User: The target is the crossover junction endodeoxyribonuclease RusA: MSIITAVLELPWTKPPMSMNDRMHWAQKAKLTKRIRAEAGILACRNRLPTGLDHVTVALVYRPRDRRRRDTDNLMPVLKALCDGLVDHGLVTDDTPQWMTKHMPRLDEPHKGTGGAMWLEVTWEVPEAADERQRPAQPAPAATALDTKDHR

The starting nanobody, numbered sequentially along its chain, is: DVQLVESGGGLVHPGGSLRLSCAASGRTFSTYHMGWFRQAPGKDREFVAAILRDGINKYYADSVQGRFTISRDNDKNSVYLQMNSLKPEDTAVYYCAAEGGTVVILYPEFYDYWGRGTQVTVSS

Here is the predicted structure of the unmutated complex.
């Protein structure tokens, strides 16, 4: 059994919304749809697999400073991202049978940098793995052992 | 395009240390996620460590967590692997690899650029 992790860089330096936002409901719906679409686009463009039996998902936020932040406030972002992964077909649904959602994690700020956000997506494949569950790879340029491309 | 050259391999006794270096040339190094992989004789290439382009976010295989440290220096276009408390099972050819996308998958098939490798042998 092998564990595969994909790290999806998100285009935000801070959460695009939170549970505590006082935003009008229509604005929240629009933003939620945009977040969901972003995850689907990232998954599709990077050829993440489809039809996995189960995935584990963790949203990670590294803030720019050490001000107090509650990880519960990131749940709407995580939910929208997971819906986008389901839209891609990564798994059938976001219910616990198909997806384990970890509580969002806050990483330590790093001095001299802005904030960052990413999604960690993890799944298992059997040893001598079934190629149908492996992430896609670039066919023409990615020759791992071809010295001509590396030198 | 980026070209990668590993160095720092060698023979060491169990419990010893080595520091691997990977020098990059070509296009902008700072835009690549960097990784170290290894291949023991008769086995598939496996993930060892990765450092994202931000120089902060790092990942390690369970078998090396706490013993190996990955780092990068964008001014010198280099990535490093400090290997401490080496064991015979760490014996392998170690490869430096680069990936430029917004999704990095910690699996050998998803890195675009590779070095030729450097041999590490841990033997009594």
């Amino acid at each position: 059994m092998s564990i595969i992790t994909a790290v999806l860089e998100l285009p935000w330096t801070k959460p695009p919304m939170s549970m505590n936002d006082r935003m009008h409901w229509a604005q929240k719906a629009k933003l939620t749809k945009r977040i969901r679409a972003e995850a689907g686009i990232l998954a599709c463009r990077n050829r993440l697999p489809t039809g996995l039996d189960h995935v584990t998902v963790a949203l990670v936020y590294r803030p720019r400073d050490r001000r107090r932040r509650d990880t519960d406030n990131l749940m709407p972002v995580l939910k929208a991202l997971c819906d986008g992964l389901v839209d891609h077909g990564l798994v059938t649904d976001d219910t616990p049978q198909w997806m384990t959602k970890h509580m969002p994690r806050l990483d330590e700020p790093h001095k001299g940098t802005g904030g960052a956000m990413w999604l960690e997506v993890t799944w298992e494949v059997p040893e001598a793995a079934d190629e149908r569950q492996r992430p896609a790879q670039p066919a023409p340029a990615a020759t791992a052992l071809d010295t001509k491309d590396h030198r | 395009d980026v070209q990668l050259v590993e160095s720092g391999g060698g023979l060491v006794h169990p419990g010893g240390s080595l520091r691997l270096s990977c020098a990059a040339s070509g296009r902008t190094f700072s835009t690549y996620h960097m990784g170290w992989f290894r291949q023991a004789p008769g086995k598939d290439r496996e993930f060892v460590a990765a450092i994202l382009r931000d120089g902060i976010n790092k990942y390690y295989a369970d078998s090396v967590q706490g013993r190996f440290t990955i780092s990068r220096d964008n001014d010198k276009n280099s990535v490093y692997l400090q290997m401490n408390s080496l064991k015979p099972e760490d014996t392998a050819v170690y490869y430096c690899a680069a990936e430029g996308g917004t999704v990095v998958i910690l699996y050998p098939e998803f890195y675009d650029y590779w070095g030729r490798g450097t041999q590490v042998t841990v033997s009594s």

Advisor: All structures and outcomes here are computed, so experiments could tell a different story.

User: Is aspartate in place of the binder's Tyr107, with tyrosine in place of Phe110, likely to strengthen binding?

Advisor: Yes, the prediction improves, and this variant becomes the baseline. In CDR3, Asp107 rests against the target's Ile4, as tyrosine did. Residue 110 trades contact with the target's Pro135 for a backbone hydrogen bond with Arg47. The pose shifts, bringing the binder's Ile105 against the target's Trp123. These new contacts may explain the gain, though neither mutation can be credited alone.

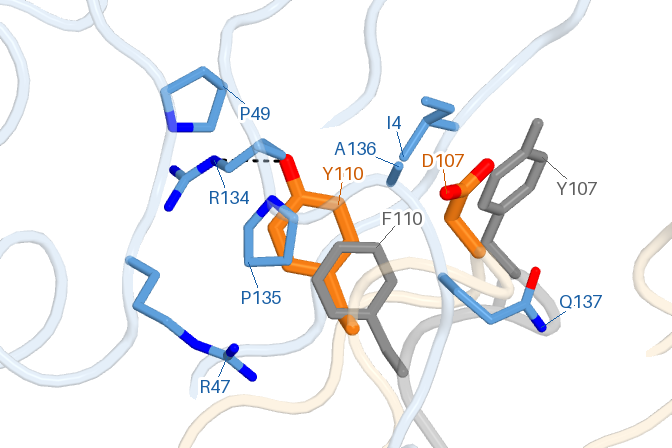
Aspartate at 107 and tyrosine at 110 near the target's Ile4, Arg47 and Pro135, with old side chains gray, new ones orange and target residues blue. In every panel, a dashed line is a polar contact in that particular model; some don't hold up in repeat predictions, and the text doesn't count them.

User: Would you keep or drop a variant with lysine in place of Glu99 and arginine in place of Thr102?

Advisor: Keep it as the new baseline; predicted binding improves. Arg102 in CDR3 retains threonine's backbone pairing with the target's Glu9. It gives up a hydrogen bond to Asn46, but adds one to Glu9's backbone, forms a salt bridge with Glu38 and lies against Leu42. Arginine's long stem and charged tip seem well suited to these neighbors. Residue 99 only grazes the target before and after, though its charge reversal could also contribute.

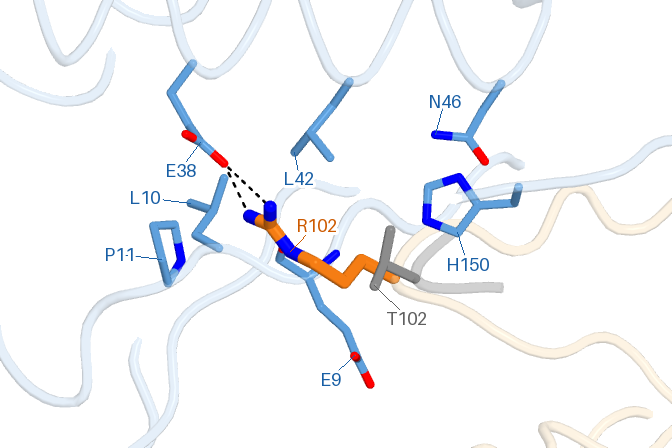
Arginine in place of Thr102, with the target's Glu9, Glu38, Leu42 and Asn46.

User: With leucine in place of Asn57 and proline in place of Gly101, is the binder stronger or weaker?

Advisor: Much weaker, as modelled. Leu57 in CDR2 still meets the target's Trp118, and residue 101 merely goes from brushing Glu9 to brushing Asn46. In the shifted pose, the binder's Leu52 gains contact with Glu9 while Ile105 loses Trp123. Proline may constrain CDR3 just before its paired backbone, but that is an inference.

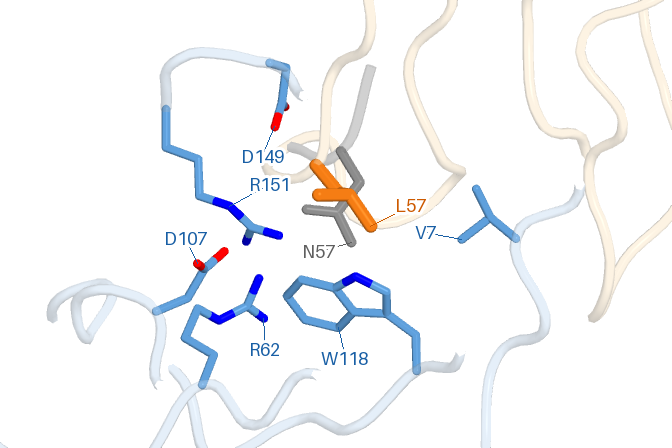
Leucine in place of Asn57, with the target's Arg62, Asp107 and Trp118.

User: Suppose someone swaps in phenylalanine for Arg53 and leucine for Arg102. Is that an upgrade?

Advisor: No, a large predicted downgrade, with no reliable pose. In the baseline, Arg53 in CDR2 forms a salt bridge with the target's Glu9, and Arg102 with Glu38. Hydrophobic replacements can supply neither, which plausibly leaves this acidic area without partners.

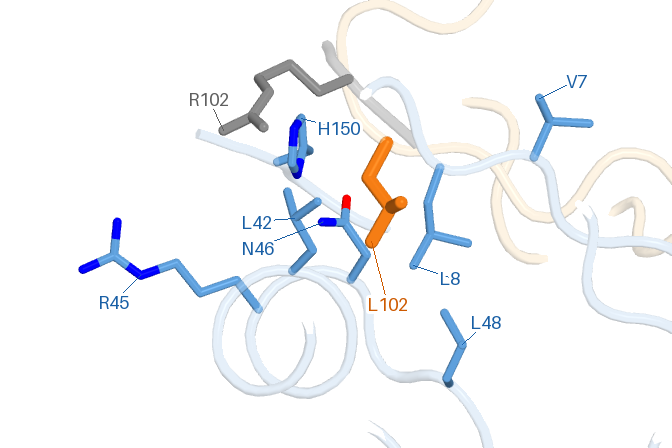
Leucine in place of Arg102, laid onto the baseline pose near the target's Leu8, Leu42 and Asn46.

User: Should I prioritize arginine in place of Lys99, with phenylalanine in place of Asp112?

Advisor: No, deprioritize it; computed binding falls. Both CDR3 positions stay peripheral. Arg99 skims the target's Asn46, as lysine did, plus Leu145, while residue 112 moves from the vicinity of Lys148 and Asp149 to Pro138. These faint contacts explain little, but the accompanying shift separates the binder's Ile105 from the target's Trp123, which may be the cost.

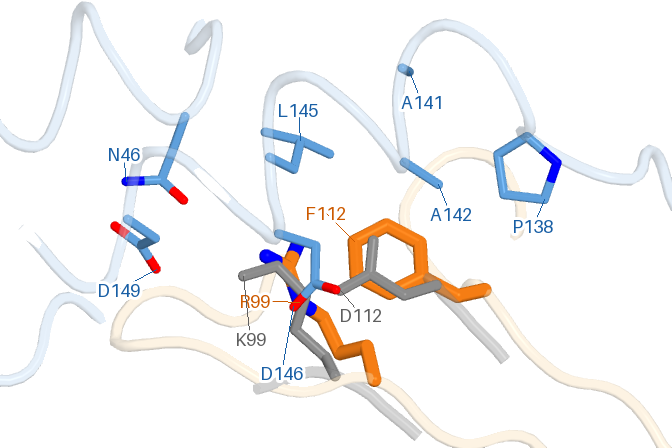
Arginine at 99 and phenylalanine at 112, with the target's Asn46, Pro138, Leu145 and Asp149.

User: Is proline in place of Asn57, with phenylalanine in place of Leu106, likely to strengthen binding?

Advisor: No, the prediction is about neutral, so the baseline stands. Pro57 keeps the contact with the target's Trp118. Phe106 in CDR3 preserves the backbone bond and packing with Thr5, and its larger ring also reaches Val7. However, the binder's Val104 stops packing against Val7, so one contact may simply replace another.

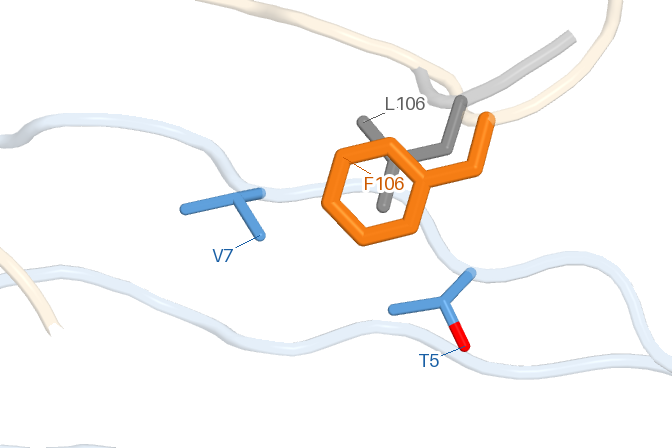
Phenylalanine in place of Leu106, with the target's Thr5 and Val7.

User: Keep or drop glutamate in place of Tyr59, with arginine in place of Tyr110?

Advisor: Drop it; predicted binding suffers badly, and no dependable pose emerges. Tyr59 in CDR2 normally lies against the target's Val7 and Glu120, hydrogen bonding to the latter. Tyr110 rests on Arg47 and bonds to its backbone. Each mutation would put like charges together, glutamate by Glu120 and arginine by Arg47, so repulsion is a reasonable suspect.

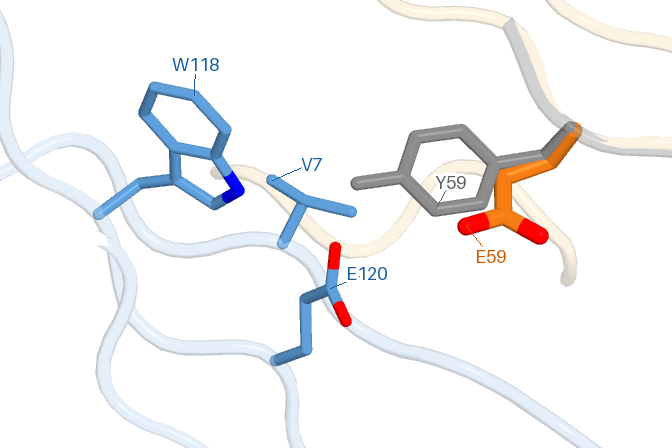
Glutamate in place of Tyr59, laid onto the baseline pose beside the target's Val7, Trp118 and Glu120.

User: Would phenylalanine in place of Leu52 and serine in place of Gly101 make a stronger or weaker binder?

Advisor: Weaker, by prediction. Leu52 in CDR2 hardly reaches the target's Val7, whereas phenylalanine presses against Val7 and Glu9. Residue 101 exchanges a glancing contact with Glu9 for a hydrogen bond to Asn46. Yet the pose moves, and the binder's Val104 loses its packing on Val7. The added contacts may come at the expense of the overall fit.

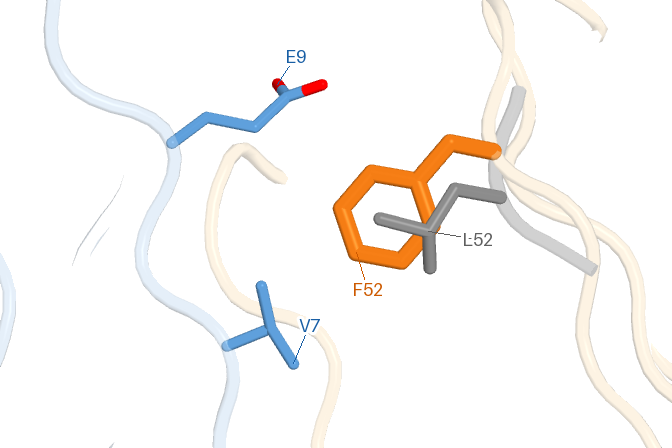
Phenylalanine in place of Leu52, with the target's Val7 and Glu9.

User: Would tryptophan in place of Arg53, with methionine in place of Tyr113, be an upgrade?

Advisor: No, a modelled downgrade. Trp53 hydrogen bonds to the target's Glu9, but the salt bridge is gone. The binder's residue 113, in CDR3, has no lasting target contact in either form. A neutral donor is probably a poor substitute for a positive charge here.

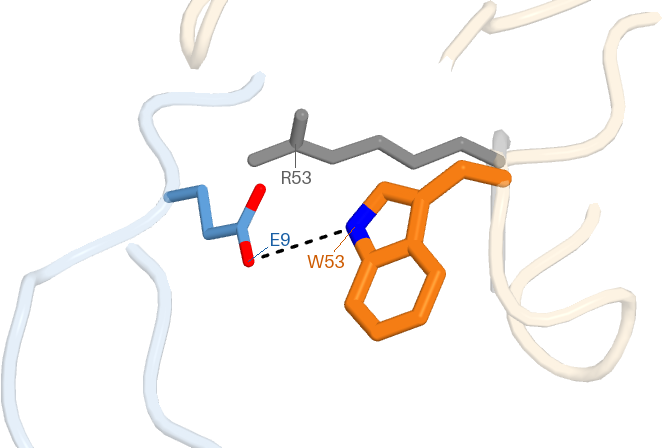
Tryptophan in place of Arg53, with the target's Glu9.

User: Should I prioritize aspartate in place of Asn57, with threonine in place of Tyr110?

Advisor: No; predicted binding falls steeply, and the model cannot place the binder with confidence. Aspartate would put a charge where Asn57 meets the target's Trp118, and threonine is probably too short to reproduce tyrosine's contacts with Arg47. Both variants that remove Tyr110 lose the pose, although each carries another mutation.

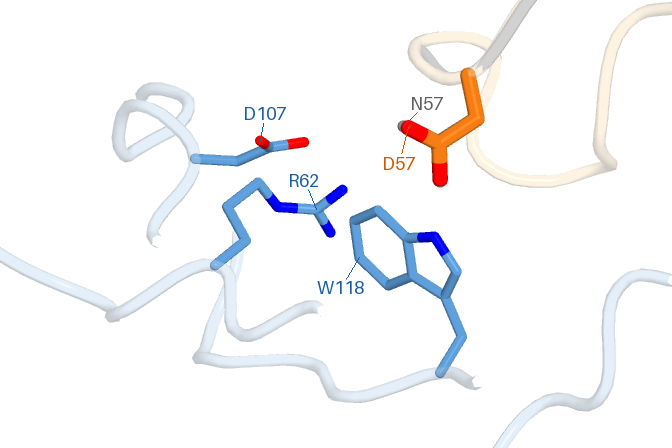
Aspartate in place of Asn57, laid onto the baseline pose near the target's Arg62, Asp107 and Trp118.

User: Is leucine in place of Ile56, with phenylalanine in place of Tyr113, likely to strengthen binding?

Advisor: No, it is expected to be neutral, and the baseline is unchanged. Ile56 in CDR2 touches the target's Arg62, His110 and Thr113, while leucine keeps only His110. The binder's residue 113 still makes no steady contact. The lost packing apparently matters little.

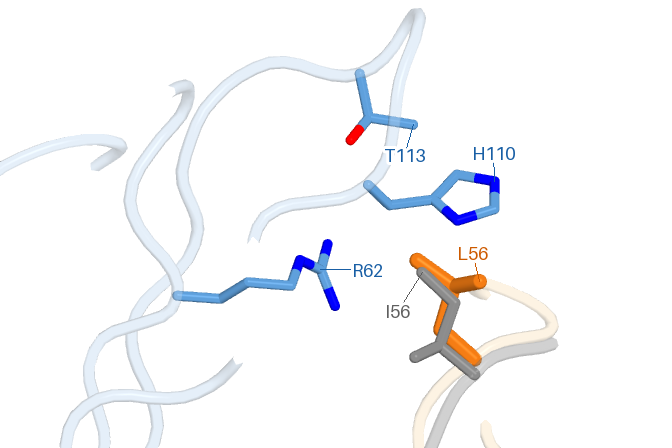
Leucine in place of Ile56, with the target's Arg62, His110 and Thr113.

User: Would you keep or drop tyrosine in place of Asn57, with serine in place of Ile105?

Advisor: Drop it; computed binding is far worse. Tyr57 retains the target's Trp118, adds packing with its Arg62 and Asp107, and hydrogen bonds to that aspartate. In CDR3, however, Ile105 sits among the target's Ala6, Leu48 and Trp123. Serine keeps only Ala6 and bonds to Thr5's backbone. Leaving that hydrophobic patch uncovered plausibly outweighs the additions.

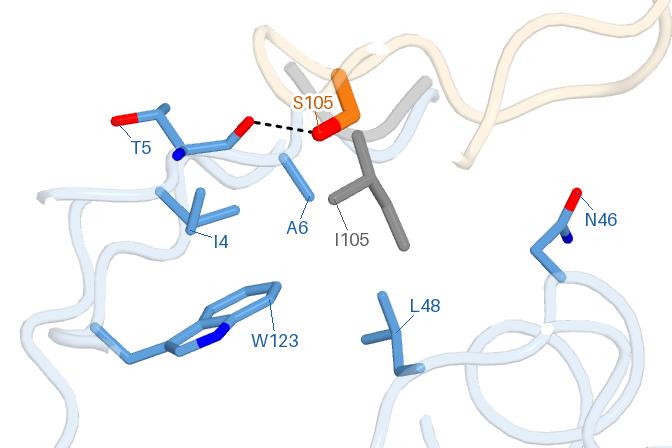
Serine in place of Ile105, with the target's Thr5, Ala6, Leu48 and Trp123.

User: With methionine in place of Leu52 and tyrosine in place of Arg53, is the binder stronger or weaker?

Advisor: Weaker, the model predicts. Met52 stays marginal, grazing the target's Val7 and now Glu9. Tyr53 leans against Glu9 without arginine's salt bridge. Each aromatic at 53 has come with a loss, which suggests the charge matters, though none appears alone.

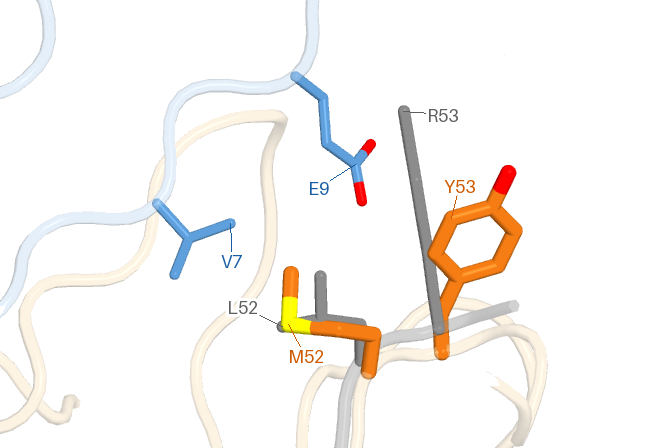
Methionine at 52 and tyrosine at 53, with the target's Val7 and Glu9.

User: Suppose leucine goes in place of Val103 and threonine in place of Asp112. Is that an upgrade?

Advisor: No, a severe predicted downgrade, without a trustworthy pose. Val103 nestles against the target's Leu8, Leu42 and Asn46, between CDR3 residues that pair with the target's backbone. A longer side chain might pry that pairing apart. Asp112 only brushes the target's Lys148 and Asp149, but its replacement cannot be ruled out as a cause.

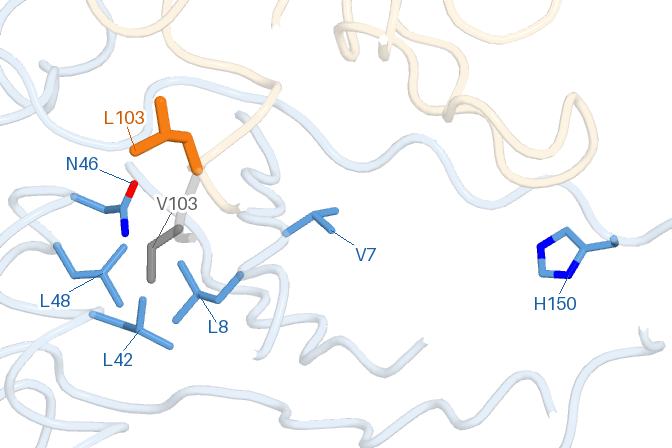
Leucine in place of Val103, laid onto the baseline pose among the target's Leu8, Leu42 and Asn46.

User: Should I prioritize phenylalanine in place of Leu106, with methionine in place of Tyr111?

Advisor: Yes; predicted binding rises, and this becomes the baseline. Phe106 again keeps its hold on the target's Thr5 and takes over packing against Val7 from the binder's Val104. Residue 111 in CDR3 has no steady target contact before or after. Since Phe106 was neutral alongside Pro57, either proline masked a benefit or Met111 helps indirectly. The contacts cannot settle which.

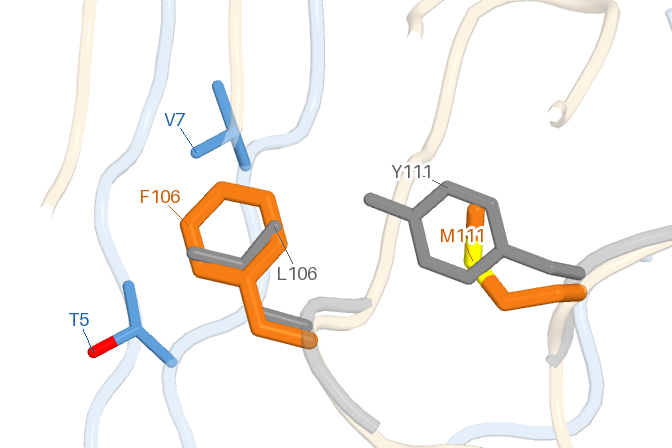
Phenylalanine at 106 and methionine at 111, with the target's Thr5 and Val7.

User: Is isoleucine in place of Leu52, with lysine in place of Ile105, likely to strengthen binding?

Advisor: No, it is predicted to weaken it greatly. Ile52 sits closer against the target's Val7 than leucine did. Lys105, though, loses isoleucine's packing with Ala6, Leu48 and Trp123, and only skims Thr5, Ala6, Arg47 and Leu48. The binder's Tyr110 also loses its bond to Arg47's backbone. As with serine, a polar side chain seems ill suited to this hydrophobic patch.

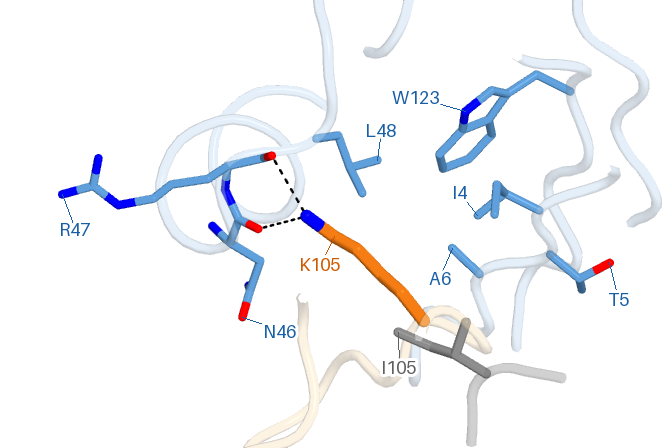
Lysine in place of Ile105, with the target's Ala6, Arg47, Leu48 and Trp123.

User: Keep or drop asparagine in place of Asp54, with glutamate in place of Ile56?

Advisor: Either way; predicted binding hardly moves, so the baseline stays. In CDR2, Asn54 gives up the salt bridge to the target's Arg62 and only grazes it. Glu56 keeps isoleucine's contact with the target's His110 and adds a hydrogen bond to it. The changes may cancel, or both may be minor.

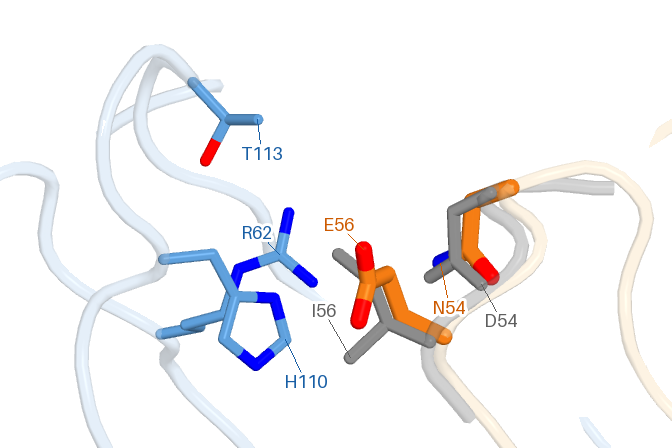
Asparagine at 54 and glutamate at 56, with the target's Arg62, His110 and Thr113.

User: Which design comes out best, and what does this target want?

Advisor: The best carries Lys99, Arg102, Phe106, Asp107, Tyr110 and Met111. It is predicted to bind far better than the start, with a confidently modelled interface: DVQLVESGGGLVHPGGSLRLSCAASGRTFSTYHMGWFRQAPGKDREFVAAILRDGINKYYADSVQGRFTISRDNDKNSVYLQMNSLKPEDTAVYYCAAKGGRVVIFDPEYMDYWGRGTQVTVSS

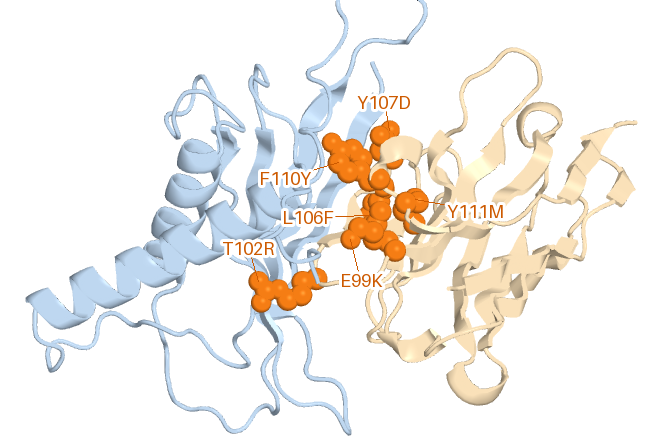
The whole final complex, with the target pale blue, the binder pale orange and side chains that differ from the start as orange spheres.

The predictions favor a CDR3 that runs alongside the target's strand, with binder residues 102, 104 and 106 pairing with the backbone of Glu9, Val7 and Thr5. Between them, they favor compact Val103 against Leu8 and Leu42, and hydrophobic Ile105 against Ala6, Leu48 and Trp123. Phenylalanine or leucine fits at 106.

Around that core, they favor arginines at binder positions 53 and 102 for the target's Glu9 and Glu38, and tyrosines at 59 and 110 for its Glu120 and Arg47. Binder positions 54 and 56 look more tolerant.

Because mutations come in pairs, the cautions are inferences: avoid polar residues at 105, extra bulk at 103, uncharged replacements for those arginines, and like charges facing each other. Replacing Leu52 or Gly101 also accompanies predicted losses, even when it adds contacts.